Tuning a helical minibinder against eIF3 subunit K

The starting design was a 67-residue minibinder with three helices, set against a mostly helical surface of eukaryotic translation initiation factor 3 subunit K from Aculeata. All structures and outcomes here were computed rather than measured, with changes in binding reflecting how a prediction rated each variant's interface.

Target sequence: MAEAMRQTVAGMLKGIERYNPDHLATLEKYVEIQSRENAYDLEANLAVLKLYQLNPHRFNMDITCQILLKALTNLPHTDFVLCKCLLSERIMQESPINQIMYLGDILEQCDFQHFWDRVLSMSDLCDRIVGFQDSIRKFVCHVVGITFQTIDKSLLAQLLGGVDDPTLKHWVKKYGWKEESKSIIFIANQDENIKTKNITEKIDFENVAGLMAACL

Starting binder: SNYSPAFRRAVPALREILENPGGDGAIRRRLYAEARRLVAQISDEEFQELVRTVRRIRREIIRRLAQ

Modelled complex:
Amino acid sequence: MAEAMRQTVAGMLKGIERYNPDHLATLEKYVEIQSRENAYDLEANLAVLKLYQLNPHRFNMDITCQILLKALTNLPHTDFVLCKCLLSERIMQESPINQIMYLGDILEQCDFQHFWDRVLSMSDLCDRIVGFQDSIRKFVCHVVGITFQTIDKSLLAQLLGGVDDPTLKHWVKKYGWKEESKSIIFIANQDENIKTKNITEKIDFENVAGLMAACL
Amino acid sequence: SNYSPAFRRAVPALREILENPGGDGAIRRRLYAEARRLVAQISDEEFQELVRTVRRIRREIIRRLAQ
Repeated sequence: MAEAMRQTVAGMLKGIERYNPDHLATLEKYVEIQSRENAYDLEANLAVLKLYQLNPHRFNMDITCQILLKALTNLPHTDFVLCKCLLSERIMQESPINQIMYLGDILEQCDFQHFWDRVLSMSDLCDRIVGFQDSIRKFVCHVVGITFQTIDKSLLAQLLGGVDDPTLKHWVKKYGWKEESKSIIFIANQDENIKTKNITEKIDFENVAGLMAACL
Repeated sequence: SNYSPAFRRAVPALREILENPGGDGAIRRRLYAEARRLVAQISDEEFQELVRTVRRIRREIIRRLAQ
């Protein structure tokens, strides 16, 4: 369904037609399809936010929440930052959008432990987004892949949301990383692309988020 | 080309946001407030260009870190 809707919506976004508020019902349905089918179309979603900006009486809180959460699934890309630029300060302070803003802030800081703790209290919002947690795990693995030469297995499990050993092995295998010992994971890409973050010093746990954010 | 003053000011504000994800919270809130004001002043055509520009900036930042 998402593929067919993408073609329909592409026509609605050509030239002056992207400003036509009569398209909102269709565009909003497409946002919901993206959430349920784990599809993503930033251009369409930004068009919705722009239409709300130009037609405030048409604003839809639930659709806006879905757009914002879908933008977080595409980290490290800039999508969430762009979405924030289309929202008023008043809207950003309203519940539940303010909770999503907080999630975005801690993800951008790579404070993944805090993210996993917070997301537990936000299941009403996040459970609507198929693949949300695994999309964040992809972001975690991207950041780990550019930050570490080796990483403690227990730390990696924590950064991925406290995953069990079978799930951890799945993610390690997916990125071509190797279990070097019982407690150490060797990161597959560090020989070629990881350089200034090559670890010659011990990294304590309190500094992990700061180091990882610097690598973005 | 001949971008509006608002567009030209929005780009560096957004670049600073993107370059400092762990930056000071008050500074980041100020930058977002400035970016929102500037984005409200640009045309839709300039906003589409801003989207492309900001995505290019992020790719540049990531490439620098990977090197």

The binder's third helix made most of the contacts. Its Phe47, Val51 and Val54 covered a patch formed by target Leu46, Thr78, Leu82 and Leu86, while its first two helices reached target Val81 and Cys85. Binder Arg28, Arg36 and Arg55 formed salt bridges with target Glu108, Glu89 and Asp79. Each trial mutated the best binder so far, called the reference, and was compared with it.

Trial 1 combined Tyr32Glu and Val51Leu, and predicted affinity fell. Tyr32, on the second helix, had rested against target Val81 and Lys84, and Val51 against target Leu46 and Leu82. The variant could not be placed reliably. Swapping an aromatic ring for a charge may have cost packing, but either mutation could have been responsible.

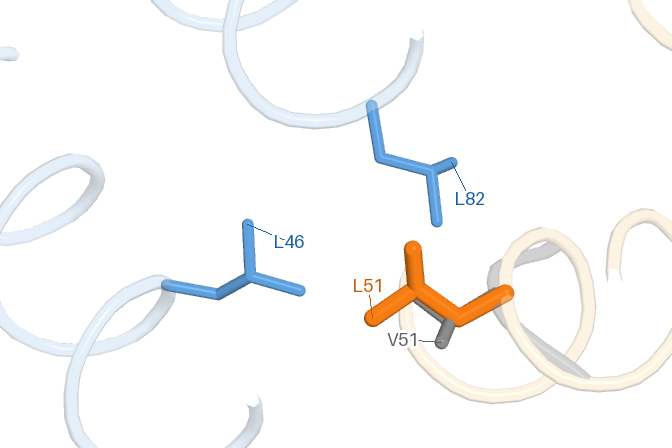
Val51Leu overlaid on the earlier pose, with the old side chain gray, the new one orange, and target Leu46 and Leu82 blue. In every panel, a dashed line is a polar contact in that particular model; the description keeps to bonds found in a majority of the models.

With Asp44Asn and Arg55Tyr, trial 2 was modelled to bind worse. Asp44 had hydrogen-bonded to target Tyr19 and touched target Lys50, while Arg55 had paired with target Asp79. Both mutations removed a charge from the third helix, and no dependable pose emerged to show which mattered.

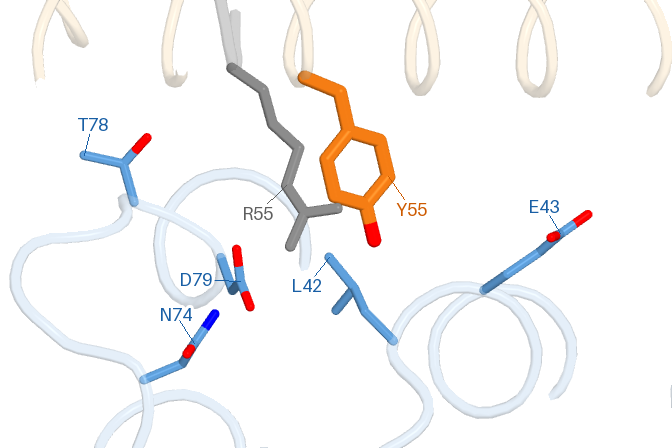
Arg55Tyr near target Glu43, Thr78 and Asp79.

Introducing Ala35Trp and Val54Phe in trial 3 lowered the expected affinity. Ala35 had only grazed target Cys85, whereas Val54 sat against target Thr78 and Leu82. Two bulky rings may have crowded the interface, though the variant's placement was too uncertain to tell.

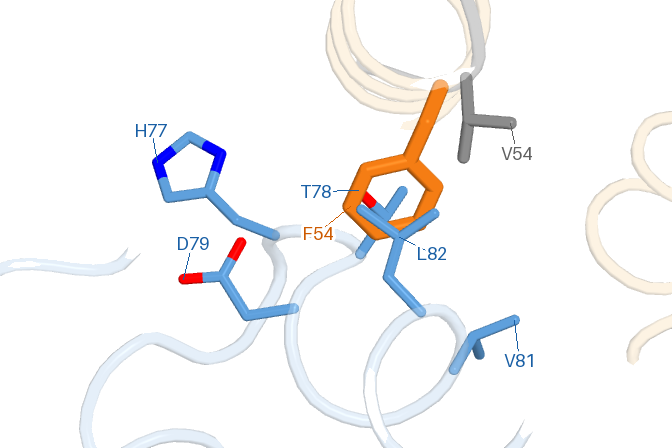
Val54Phe overlaid on the earlier pose, near target Thr78, Val81 and Leu82.

Trial 4, Leu65Ala, was predicted to be better than the reference and replaced it. Near the end of the third helix, Leu65 had contacted target Ala214, Cys215 and Leu216, with a backbone hydrogen bond to target Lys195. Alanine merely brushed this region, so the contacts did not explain the gain.

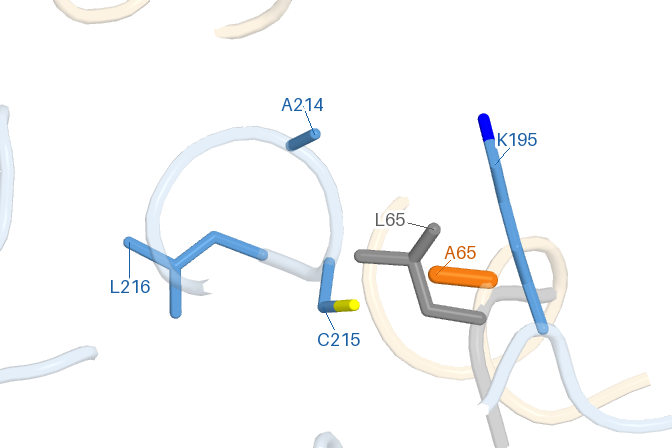
Leu65Ala beside target Lys195, Ala214, Cys215 and Leu216.

For Ile17Tyr with Arg36Glu, in trial 5, computed affinity dropped. Ile17, on the first helix, had touched target Val81. Arg36 had met the target at Cys85, the Leu87 backbone and Glu89. A glutamate there might repel Glu89, but the variant had no clear pose, and the tyrosine could also have contributed.

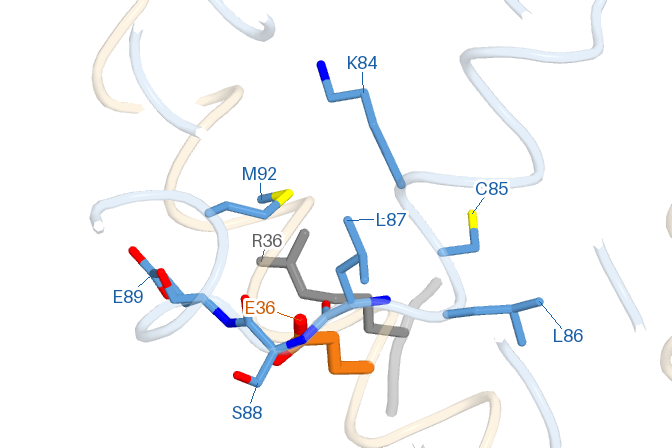
Arg36Glu overlaid on the earlier pose, near target Cys85, Leu87 and Glu89.

Trial 6 made Val54Phe alone, and the interface was predicted to bind far worse. Valine's fit against target Thr78 and Leu82 gave way to an uncertain placement, suggesting that this site could not accommodate a rigid aromatic ring.

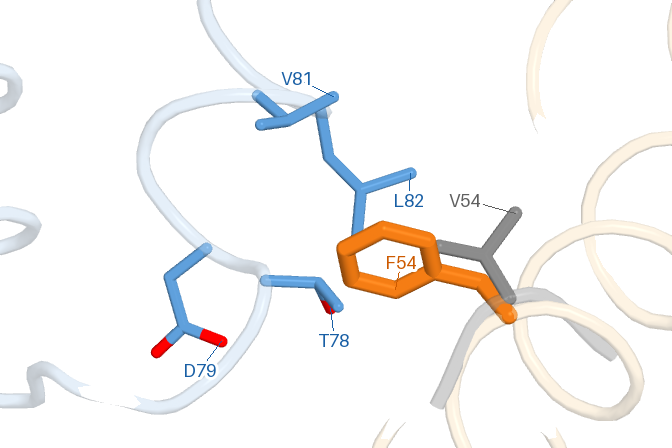
Val54Phe overlaid on the earlier pose, beside target Thr78, Asp79, Val81 and Leu82.

Introducing Leu18Thr and Tyr32Trp in trial 7 sharply lowered modelled affinity. Leu18 had leaned on target Thr78, and Tyr32 on target Val81 and Lys84. Threonine offers less nonpolar surface and tryptophan needs more room, but their effects were not separated, and no reliable complex resulted.

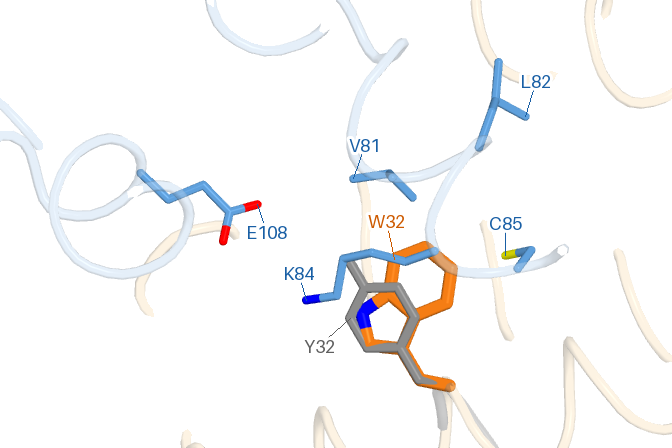
Tyr32Trp overlaid on the earlier pose, near target Val81, Lys84 and Cys85.

Trial 8, Asp44Glu with Glu45Val, was predicted to be about level with the reference, which stayed in place. In that design Asp44 lay against target Arg18 and Tyr19 and formed a salt bridge with the arginine. Glutamate preserved the charge and these contacts. Position 45 made no lasting target contact with either side chain.

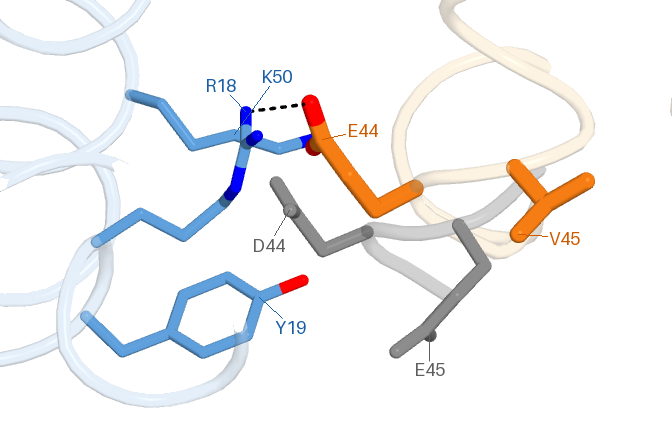
Asp44Glu and Glu45Val with target Arg18, Tyr19 and Lys50.

For Asp44Tyr, in trial 9, expected affinity fell. A large neutral ring replaced the acid that had paired with target Arg18, and the binder's position became uncertain. The missing charge was a plausible cause.

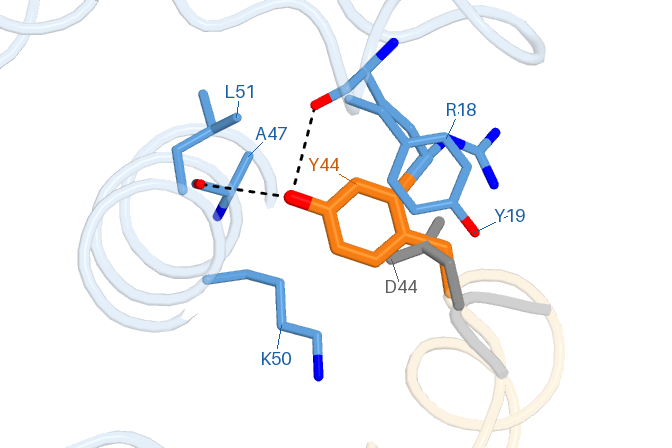
Asp44Tyr near target Arg18, Tyr19 and Lys50.

With Val51Ile and Val54Leu, trial 10 was modelled to bind far better and became the reference. Both positions kept their target partners: Leu46 and Leu82 for Ile51, Thr78 and Leu82 for Leu54. Elsewhere, binder Leu14 gained a contact with target Cys85, while binder Ile17 left target Val81. One extra carbon apiece probably filled the hydrophobic patch more snugly, without the bulk of phenylalanine, although this trial could not divide the credit.

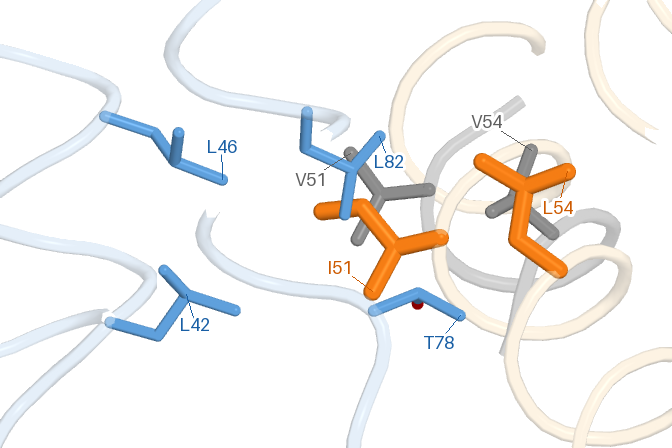
Val51Ile and Val54Leu with target Leu42, Leu46, Thr78 and Leu82.

Introducing Arg58Ser and Ile62Val in trial 11 greatly reduced predicted affinity. Arg58 had hydrogen-bonded to the backbone of target Pro76 and lain against that proline and Thr78, both of which serine scarcely reached. Val62 kept isoleucine's contact with target Leu216 but lost Pro76, and the binder shifted. Shortening both side chains seemingly removed an anchor on this target loop.

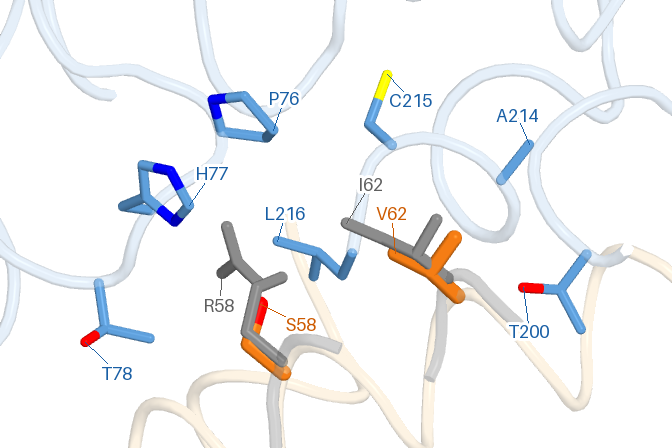
Arg58Ser and Ile62Val near target Pro76, Thr78 and Leu216.

Trial 12, Asp44Ser, was computed to be far worse than the reference. Aspartate had by now formed salt bridges with both target Arg18 and Lys50. Serine hydrogen-bonded to target Arg18 and Tyr19 but could make neither bridge, and binder Arg36 also lost its pairing with target Glu89 as Arg29 gained one. Alongside the other substitutions at 44, this suggested that negative charge mattered more than hydrogen bonding alone.

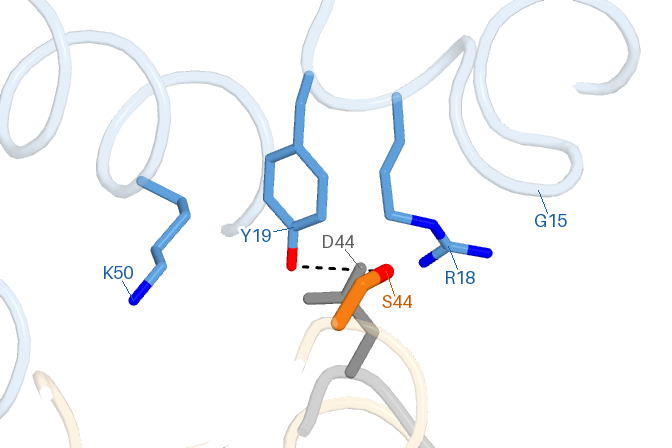
Asp44Ser beside target Gly15, Arg18, Tyr19 and Lys50.

For Arg8Gln with Gln48Arg, in trial 13, predicted affinity rose, and both mutations were carried forward. Gln48 had hardly reached target Arg18 and Glu43. Arg48 formed a salt bridge with Glu43 and a hydrogen bond to the backbone of target Leu13, despite lying near the positive Arg18. Binder Leu18 also picked up target Val81. Position 8 had no persistent target contact before or after, making Arg48 the likelier, though unproven, source of the gain.

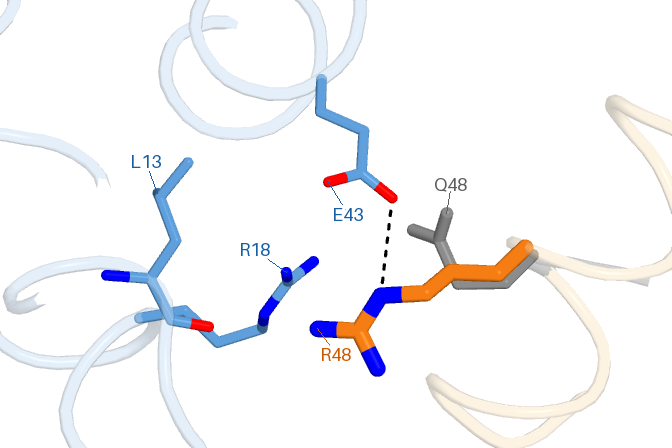
Gln48Arg among target Leu13, Arg18 and Glu43.

With Arg48Glu, trial 14 was expected to bind far worse. Glutamate paired with target Arg18 but gave up the bonds to target Leu13 and Glu43. The new bridge apparently could not repay those losses, perhaps because it also put an acid near Glu43.

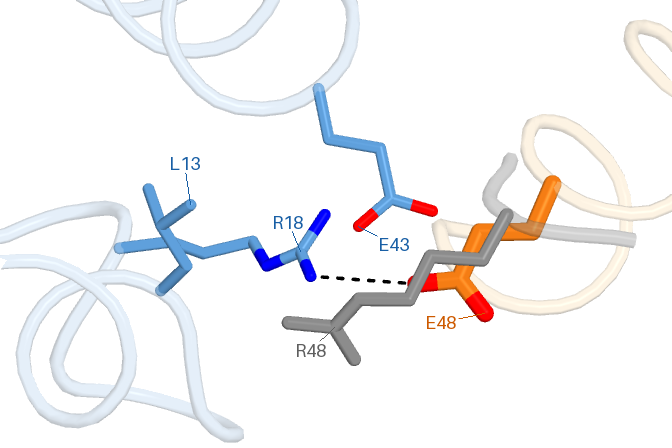
Arg48Glu among target Leu13, Arg18 and Glu43.

Introducing Ser43Thr in trial 15 lowered computed affinity. Neither side chain, in the loop before the third helix, made steady contact with the target. Binder Leu18 lost its contact with target Val81, but nothing at the mutated site explained the result.

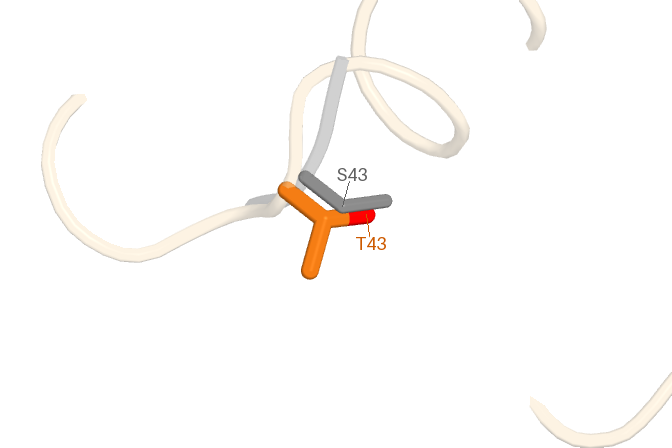
Ser43Thr, with no target residue close enough to be drawn.

Trial 16, Leu14Phe, was predicted to be far worse than the reference. Leucine, on the first helix, had touched target Cys85. Phenylalanine kept that contact and added target Val81, which binder Leu18 lost. The ring may have disturbed neighboring packing even as it reached more of the target.

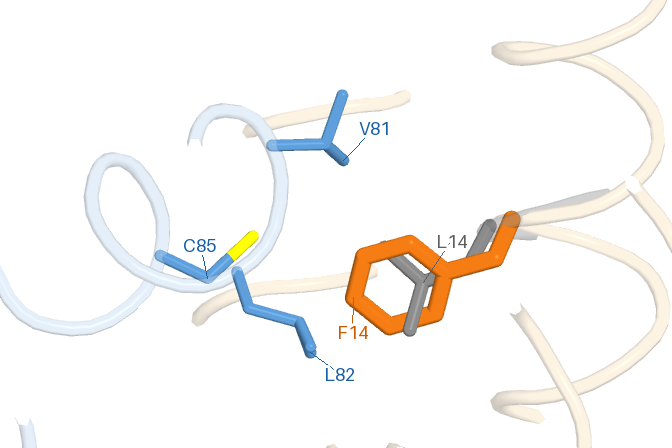
Leu14Phe beside target Val81, Leu82 and Cys85.

For Leu54Val, in trial 17, modelled affinity fell steeply. Valine still reached target Leu82 but no longer Thr78, and binder Leu18, Leu50 and Ile62 each lost a contact. Because Ile51 remained, this reversal showed that leucine at 54 mattered in its own right, probably by being long enough to span the site without crowding it.

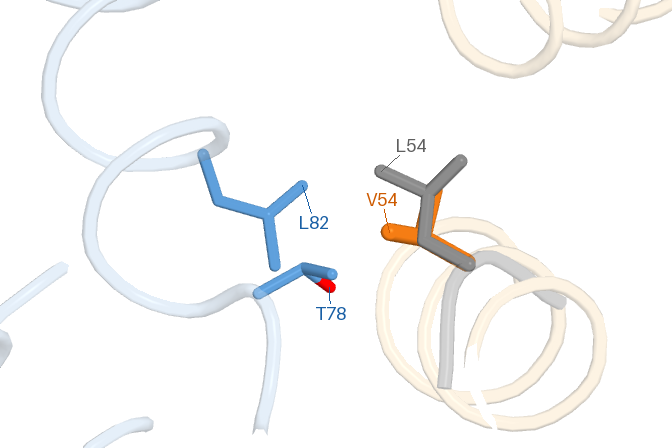
Leu54Val beside target Thr78 and Leu82.

The best design came from trial 13 and carried Arg8Gln, Gln48Arg, Val51Ile, Val54Leu and Leu65Ala. It was predicted to bind far better than the start, with a confidently modelled interface.

Final binder: SNYSPAFQRAVPALREILENPGGDGAIRRRLYAEARRLVAQISDEEFRELIRTLRRIRREIIRRAAQ

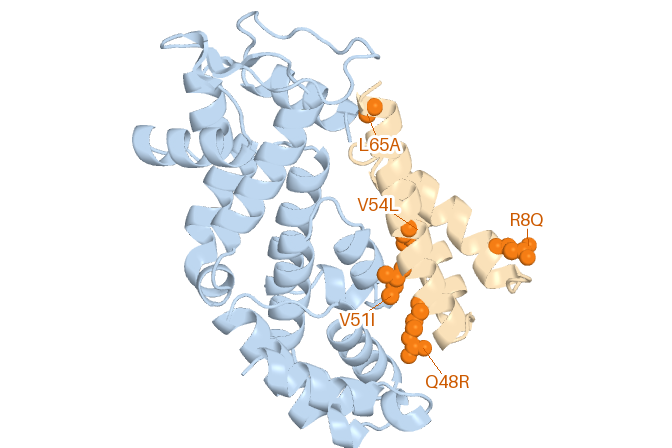
The final complex, with the target pale blue, the binder pale orange, and side chains that differ from the start as orange spheres.

The predictions favored a closely fitted hydrophobic center over target Leu46, Thr78 and Leu82, with leucine at binder position 54 accompanied by isoleucine at 51. Valine appeared too small at 54 and phenylalanine too large, and leucine also beat phenylalanine at 14. Beside that center, they favored aspartate or glutamate at 44, facing target Arg18 and Lys50, and arginine at 48, reaching target Glu43 and the Leu13 backbone. Alanine was preferred to leucine at 65 and serine to threonine at 43, for unclear reasons.

Paired mutations gave weaker grounds for keeping binder Arg58 and Ile62 against target Pro76, along with binder Ile17, Leu18, Tyr32, Arg36 and Arg55. The changes the predictions most clearly discouraged were adding aromatic bulk to the packed center, shrinking Leu54, neutralizing position 44 and reversing the charge at 48.